The binder covers a patch of nitroimidazole reductase NimA, an Intrasporangiaceae protein of the pyridoxamine 5'-phosphate oxidase superfamily, where a helix lies beside several strands and a short glycine loop.

Target sequence: MERIQPLSTEECLQLLSTSSVGRIAVTRDALPIILPVNYALDGGSVLIRTTDGAILRAARAGGAVVAFEVDNLDESTMTGWSVLITGTLREVTAVSAVLRAEQLPLAPWAGGDRRHFVRITPGILSGRRVLAEEVVASQHASH

The binder is a 113-residue nanobody, with this starting sequence: QVQLQESGGGLVQPGGSLRLSCAASGTIIEDYIMGWYRQAPGKERELVASIFQNGNIDYAESVEGRFTISRDNVKNTLYLQMNSLKPEDTAMYYCRDLLGGSWGQGTQVTVSS

Here is the predicted structure of the unmutated complex.
């Protein structure tokens, strides 16, 4: 039995809707960086409130391709799931879009009152689930 | 207020074709991951095709090569072209964004000889 199961697009979206923290990978000065971010889903796109200069610079570069990852892994059982988005990062600038973004559950962090939102539009969405090995061992032990 | 109206279903012989339409109002379907679902009698609803905001498309294995999802962003309309129809494609068909809450009335597709 394979421990790692692929997730469907629908399963990936359902899992993403249950979480609020993820990791964005952007390029800064030709180097990859990974930053934790709070996020919300809006129409299947990832919306992020940020003041980070690397994220904003990438968003303003005209549709930079980024990676975004969310997971929920239980280290004690070695089970859980992960979802990966590869997509296009753009700054949200239209007034109506900014107002809609402000209604999402994106926590304003201390010292940050600026209205900087970025959006990742997914191009590739994939995910996997890691299953417990003990299910097989437990079945053998009981008989 | 978001409204999605499915149409284009009907009775068709095996091997035939139908084109389903999903007219949207109160939303812009280009901003969502949109999909076509179907539900046969006594079965769970299943996603058969989806289209991402950037135009990337996924199909269920059972329909790949026979169905084509598309959208017209000017008309704000989602389509499903169904070719080489089989009796097992008989179902009520629905359109929806993949994270949406409520279902519309759907459009019935019946494939019988």
């Amino acid at each position: 039995m394979e421990r790692i199961q692929p997730l469907s697009t629908e399963e990936c979206l359902q899992l993403l809707s249950t979480s609020s923290v993820g990791r964005i990978a952007v390029t800064r000065d030709a180097l990859p960086i990974i930053l934790p971010v709070n996020y919300a889903l809006d129409g299947g796109s990832v919306l992020i409130r940020t003041t980070d200069g690397a994220i904003l610079r990438a968003a303003r570069a005209g549709g930079a391709v980024v990676a975004f990852e969310v997971d929920n892994l239980d280290e004690s059982t070695m089970t859980g799931w992960s979802v990966l988005i590869t997509g296009t990062l753009r700054e949200v600038t239209a007034v109506s879009a900014v107002l809609r973004a402000e209604q999402l559950p994106l926590a304003p962090w201390a010292g940050g009152d600026r209205r900087h939102f970025v959006r990742i539009t997914p191009g590739i969405l994939s995910g996997r689930r890691v299953l417990a090995e003990e299910v097989v061992a437990s079945q053998h032990a009981s008989h | 207020q978001v409204q999605l109206q499915e149409s284009g279903g009907g009775l068709v012989q095996p091997g035939g074709s139908l084109r389903l339409s999903c007219a949207a109002s109160g939303t812009i379907i280009e901003d969502y991951i949109m999909g076509w679902y179907r539900q046969a009698p006594g079965k769970e609803r299943e996603l058969v095709a989806s289209i991402f905001q950037n135009g990337n498309i996924d199909y269920a294995e059972s329909v790949e090569g026979r169905f084509t999802i598309s959208r017209d962003n000017v008309k704000n309309t989602l389509y499903l072209q169904m070719n080489s129809l089989k009796p097992e494609d008989t179902a009520m068909y629905y359109c929806r964004d993949l994270l949406g809450g409520s279902w519309g009335q759907g459009t019935q597709v019946t494939v019988s000889s």

Residues are numbered sequentially along each chain, without an antibody numbering scheme. Every structure and every effect on binding described here is computed, not measured. Each candidate carries substitutions in the working design, the best nanobody so far.

## Candidate 1: positions 33 and 52

The first candidate changes Ile33 to Thr in CDR1 and Phe52 to Tyr in CDR2. Ile33 rests on target Leu13 and Gly44, and Phe52 on target Thr9, Pro122 and Leu125.

The pair is predicted to diminish binding greatly, and the model finds no reliable placement for the binder. Both substitutions bring hydroxyls to a largely nonpolar surface, so either could be responsible.

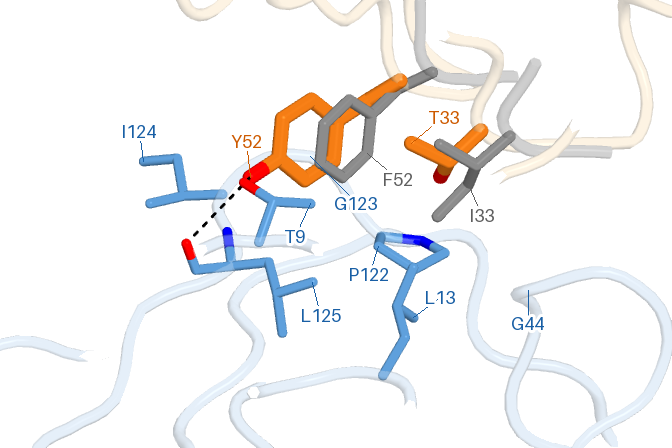
Phe52 to Tyr and Ile33 to Thr near target Leu13, Pro122 and Leu125, with old side chains gray, new ones orange and target residues blue. Only one of the repeated predictions is pictured each time, with dashes for its possible hydrogen bonds; the text goes by what most predictions agree on, which may be fewer bonds.

## Candidate 2: positions 31, 54 and 98

This candidate combines Asp31 to Ser, Asn54 to Trp and Leu98 to Phe, one in each CDR. Asp31 grazes target Gly43, Asn54 brushes target Pro122 and Gly123, and Leu98 lies against target Leu13.

It comes out far behind in the prediction, with no dependable complex. The two larger rings may crowd the interface, but the three effects cannot be separated.

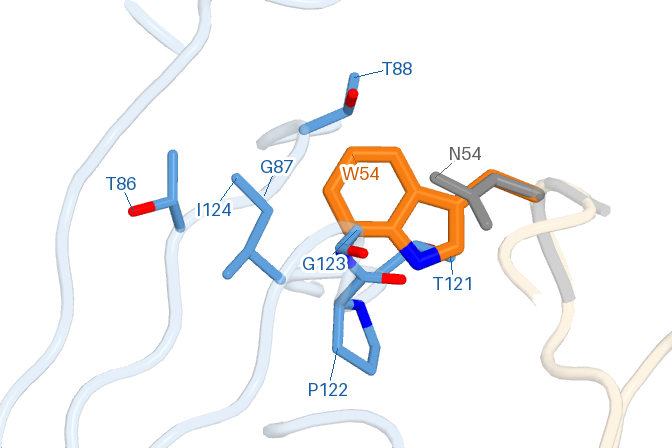
Asn54 to Trp, laid onto the working design's pose, near target Thr88, Thr121, Pro122 and Gly123.

## Candidate 3: position 32

The substitution is Tyr32 to Trp, at a CDR1 residue that leans on Gly43 in the target's loop.

The candidate is expected to be a weaker binder, and its position on the target is uncertain. The larger ring may not fit these surroundings. The starting sequence remains the working design.

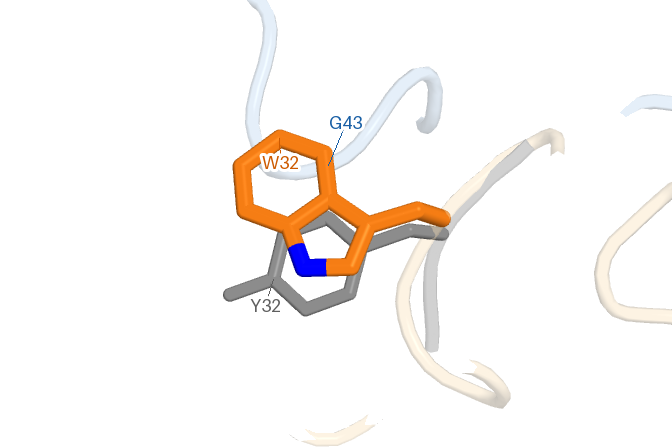
Tyr32 to Trp beside target Gly43.

## Candidate 4: positions 53 and 56

CDR2 receives Gln53 to Leu and Asn56 to Arg. Gln53 hydrogen-bonds to the target's Ser45 and Gly43 backbone and touches its Thr121, while Asn56 bonds to the backbone of target Gly123.

Together they are predicted to boost binding greatly, and this becomes the working design. Leu53 sits against target Gly44 and Thr121, and Arg56 keeps the backbone bond. Binder Asp31 gains a backbone-to-backbone bond with target Gly44, and binder Leu98 and Leu99 reach target Thr9 and Gln14, respectively. Binder Asp58 loses its bond to target Thr9, and Leu99 leaves target Leu41. A better overall seating may outweigh the lost hydrogen bonds, though neither substitution can be credited alone.

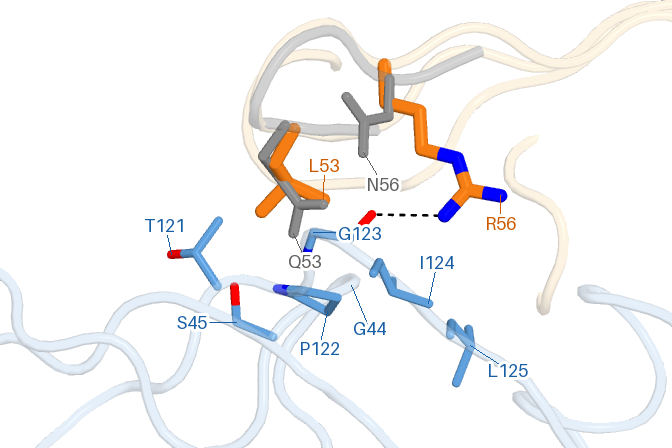
Gln53 to Leu and Asn56 to Arg near target Gly44, Ser45, Thr121 and Gly123.

## Candidate 5: position 53

Next comes Leu53 to Ile, where the leucine contacts target Gly44 and Thr121.

By the model, this candidate is less likely to bind. Isoleucine touches the same residues, so the contacts do not explain the loss, although its branch nearer the backbone may fit less comfortably.

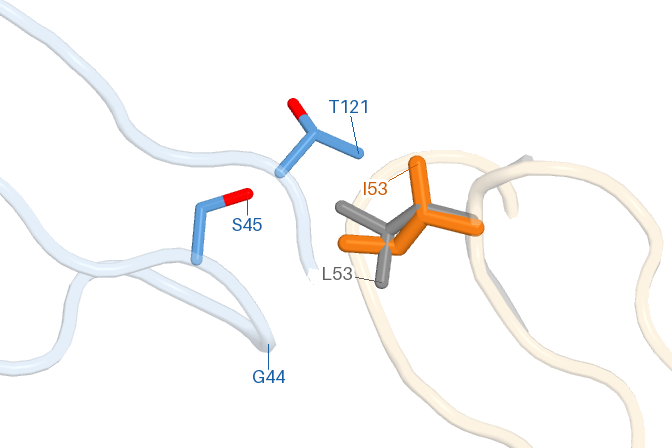
Leu53 to Ile beside target Gly44, Ser45 and Thr121.

## Candidate 6: position 32

Tyr32 to Asn replaces the ring lying on target Gly43.

A much weaker binder is expected, and no credible complex emerges. Glycine leaves the target backbone exposed, and a broad ring probably covers it better than a small amide does.

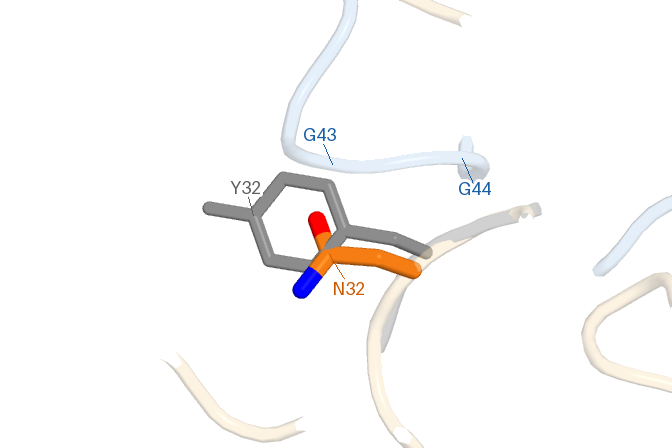
Tyr32 to Asn, superimposed on the working design's pose, near target Gly43 and Gly44.

## Candidate 7: position 99

In CDR3, Leu99 to Met alters a residue touching Leu13, Gln14 and Ser17 on the target helix.

The prediction puts this candidate far behind. Methionine retains the first two contacts but loses target Ser17. That small difference hardly explains so large a drop, though a flexible chain may fill the site less snugly than branched leucine.

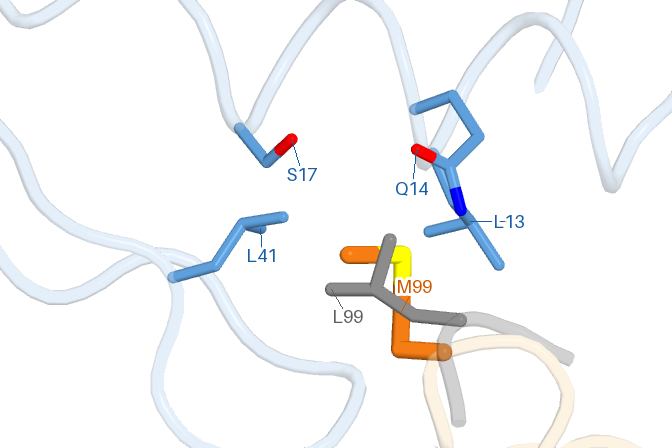
Leu99 to Met near target Leu13, Gln14, Ser17 and Leu41.

## Candidate 8: position 33

Ile33 to Thr now appears alone. In the working design, the isoleucine contacts target Leu13.

The substitution is predicted to diminish binding sharply, leaving the binder without a well-defined position. Threonine is similarly branched but smaller and polar, which suggests that nonpolar bulk matters here.

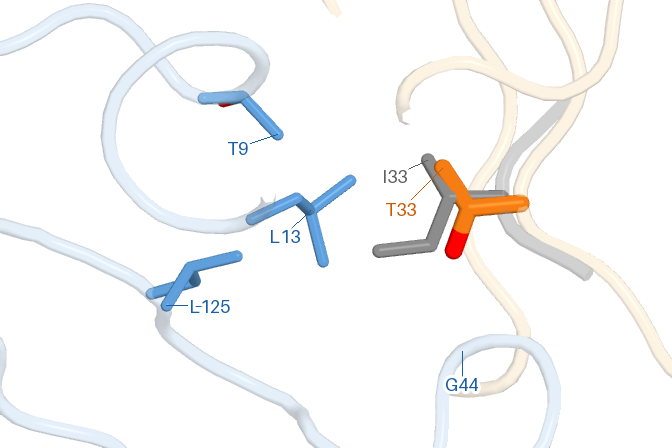
Ile33 to Thr, laid onto the working design's pose, near target Thr9, Leu13, Gly44 and Leu125.

## Candidate 9: position 52

Phe52 to Asn exchanges the side chain that covers target Pro122 and Leu125.

Binding becomes far less likely, by the model, and the arrangement of the complex is unresolved. A short polar amide presumably cannot bury those hydrophobic residues as a phenyl ring does.

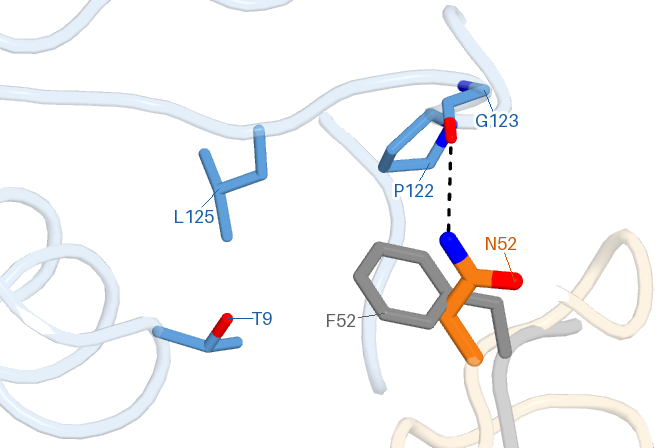
Phe52 to Asn near target Thr9, Pro122, Gly123 and Leu125.

## Candidate 10: position 53

Leu53 to Phe puts a ring where leucine meets target Gly44 and Thr121.

The candidate comes out far behind in the prediction and cannot be placed reliably. Both side chains are hydrophobic, so size or shape is the likelier cause.

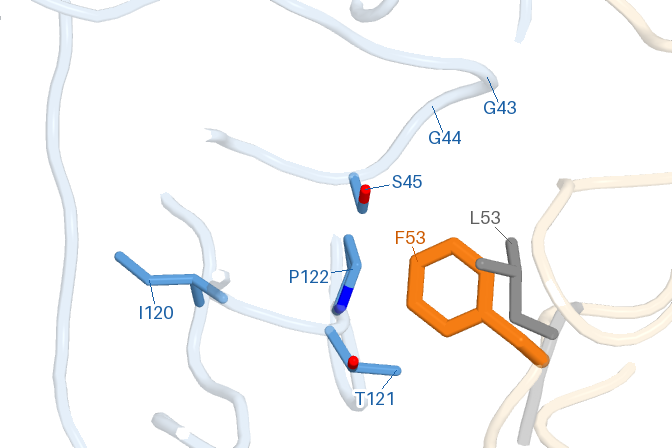
Leu53 to Phe near target Gly43, Gly44, Ser45 and Thr121.

## Candidate 11: positions 31 and 58

Asp31 to Gln and Asp58 to Asn remove two negative charges. The backbone of Asp31 bonds to that of target Gly44, while Asp58 only skims target Thr9.

This is expected to be a much weaker binder. Gln31 keeps the backbone bond and adds a hydrogen bond to target Arg100, whereas Asn58 makes no lasting contact. These contacts leave the loss unexplained, and show that an added hydrogen bond does not guarantee a gain.

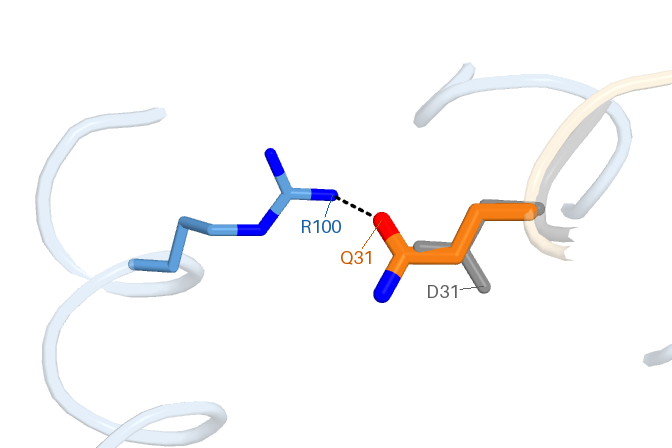
Asp31 to Gln beside target Arg100.

## Candidate 12: positions 31 and 53

The substitutions are Asp31 to Tyr and Leu53 to Arg. Both old residues meet target Gly44, and Leu53 also touches target Thr121.

Predicted binding diminishes greatly, with no trustworthy structure to inspect. Arginine may be too large for position 53, as phenylalanine seems to be, but the tyrosine could also contribute.

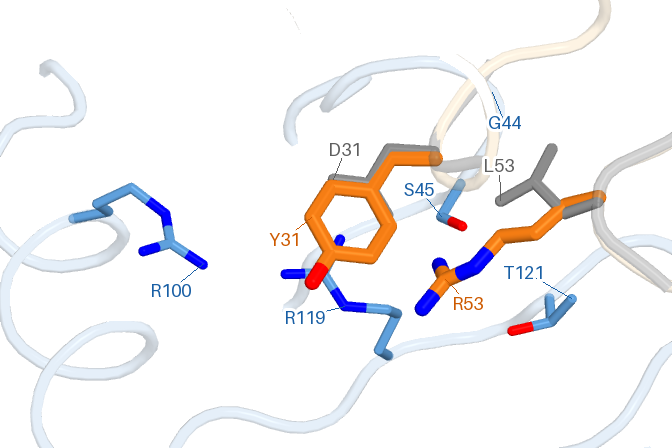
Leu53 to Arg and Asp31 to Tyr, superimposed on the working design's pose, near target Gly44, Arg100, Arg119 and Thr121.

## Candidate 13: position 31

Asp31 to Asn changes the side chain of the residue whose backbone bonds to target Gly44.

The candidate comes out ahead in the prediction, so Asn31 joins Leu53 and Arg56 in the working design. The backbone bond persists and no new contact accounts for the gain. A neutral side chain of the same size may be easier to accommodate near the interface.

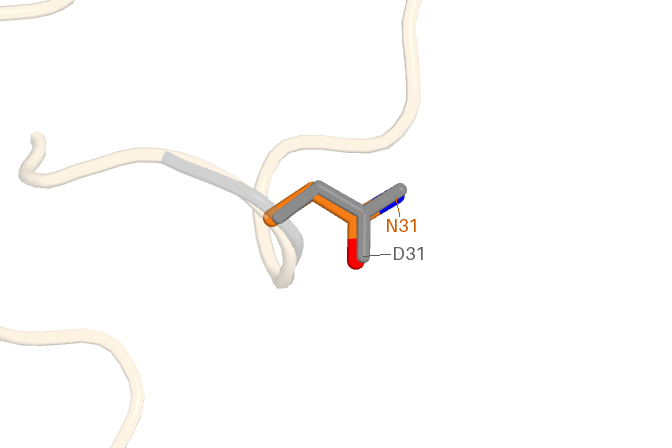
Asp31 to Asn, with no target residue close enough to be drawn.

## Candidate 14: position 32

Tyr32 to Trp returns, now next to binder Asn31. The tyrosine still rests on target Gly43.

By the model, the candidate is far less likely to bind, and it has no settled placement. The indole may again lack room among its neighbors.

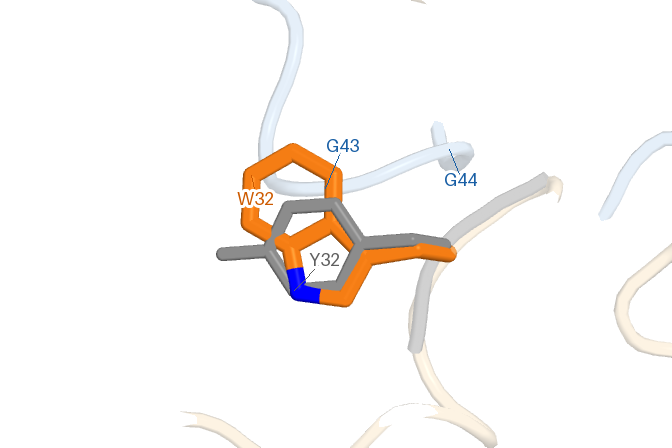
Tyr32 to Trp near target Gly43 and Gly44.

## Candidate 15: positions 32, 53 and 54

Here Tyr32 to Trp accompanies Leu53 to Gly and Asn54 to Thr. Tyr32 contacts target Gly43, Leu53 contacts target Gly44 and Thr121, and Asn54 just reaches target Pro122 and Gly123.

The result is expected to be a stronger binder and becomes the working design. Trp32 lies across target Asp42 and Gly43 and hydrogen-bonds to the aspartate. Gly53 scarcely meets target Thr121, while Thr54 settles along target Thr121, Pro122 and Gly123 and bonds to the proline's backbone.

Binder Asn31 trades its bond with target Gly44 for one with target Thr121 and touches target Arg119. Binder Thr27 reaches target Arg100, and binder Leu99 no longer packs against target Gln14 and Ser17. Removing the side chain at 53 may let the loops reseat and admit the tryptophan, but no candidate isolates that effect.

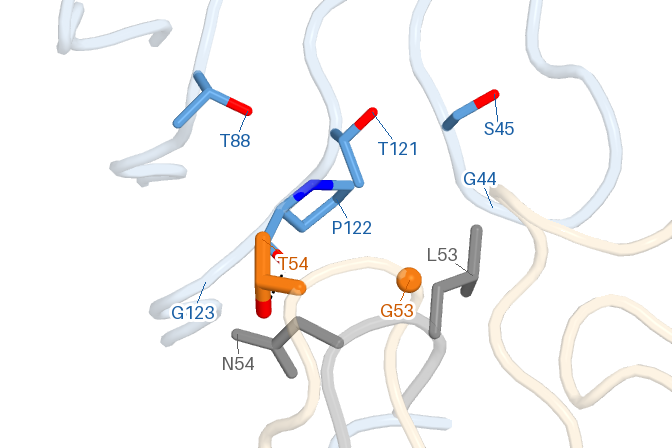
Asn54 to Thr and Leu53 to Gly near target Gly44, Thr121, Pro122 and Gly123.

## Candidate 16: position 99

The substitution is Leu99 to Arg. The leucine now sits against target Leu13 and Leu41 and makes a backbone hydrogen bond to target Gln14.

This candidate falls far behind in the prediction. Arg99 touches target Leu41 and bonds to its backbone, but loses both helix contacts. Binder Thr27 and Thr54 also lose their packing against target Arg100 and Pro122, respectively. A charged side chain probably suits the two target leucines poorly.

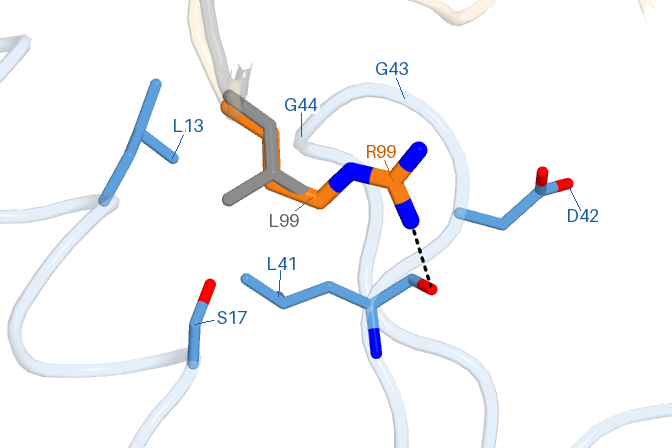
Leu99 to Arg near target Leu13, Ser17, Leu41 and Asp42.

## The final design and its interface

Candidate 15 is the best overall, with a confidently modelled interface and much stronger predicted binding than the start. It carries Asp31 to Asn, Tyr32 to Trp, Gln53 to Gly, Asn54 to Thr and Asn56 to Arg.

Final sequence: QVQLQESGGGLVQPGGSLRLSCAASGTIIENWIMGWYRQAPGKERELVASIFGTGRIDYAESVEGRFTISRDNVKNTLYLQMNSLKPEDTAMYYCRDLLGGSWGQGTQVTVSS

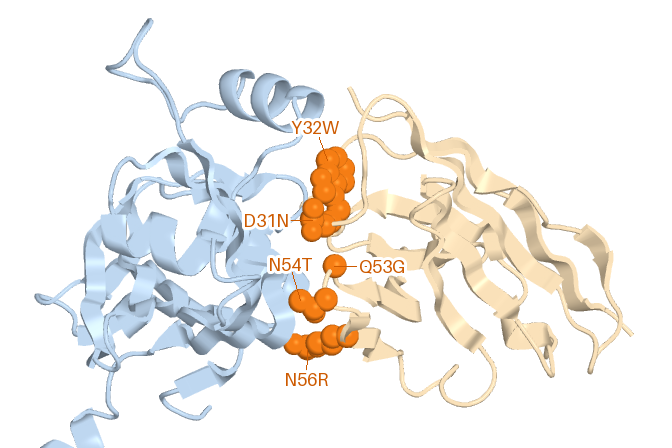
The final complex, with the target pale blue, the binder pale orange and side chains that differ from the start as orange spheres.

The predictions favor a binder with a hydrophobic center: Ile33 against target Leu13, Phe52 over target Pro122 and Leu125, and Leu99 against target Leu13 and Leu41. They disfavor polar replacements at these positions, and even methionine at 99. Alongside, binder Leu98 touches target Thr9 and Glu10, and framework Tyr37 hydrogen-bonds to that glutamate, although neither is tested alone.

Around this center, the predictions favor a small neutral amide at binder position 31 and an aromatic ring at 32 over the target's glycine loop. Positions 32, 53 and 54 are best chosen together. With Leu53 and Asn54, tyrosine is preferred at 32, while tryptophan comes out ahead when introduced with Gly53 and Thr54. At 53, the predictions favor leucine, or glycine within that combination, and argue against isoleucine and bulky side chains.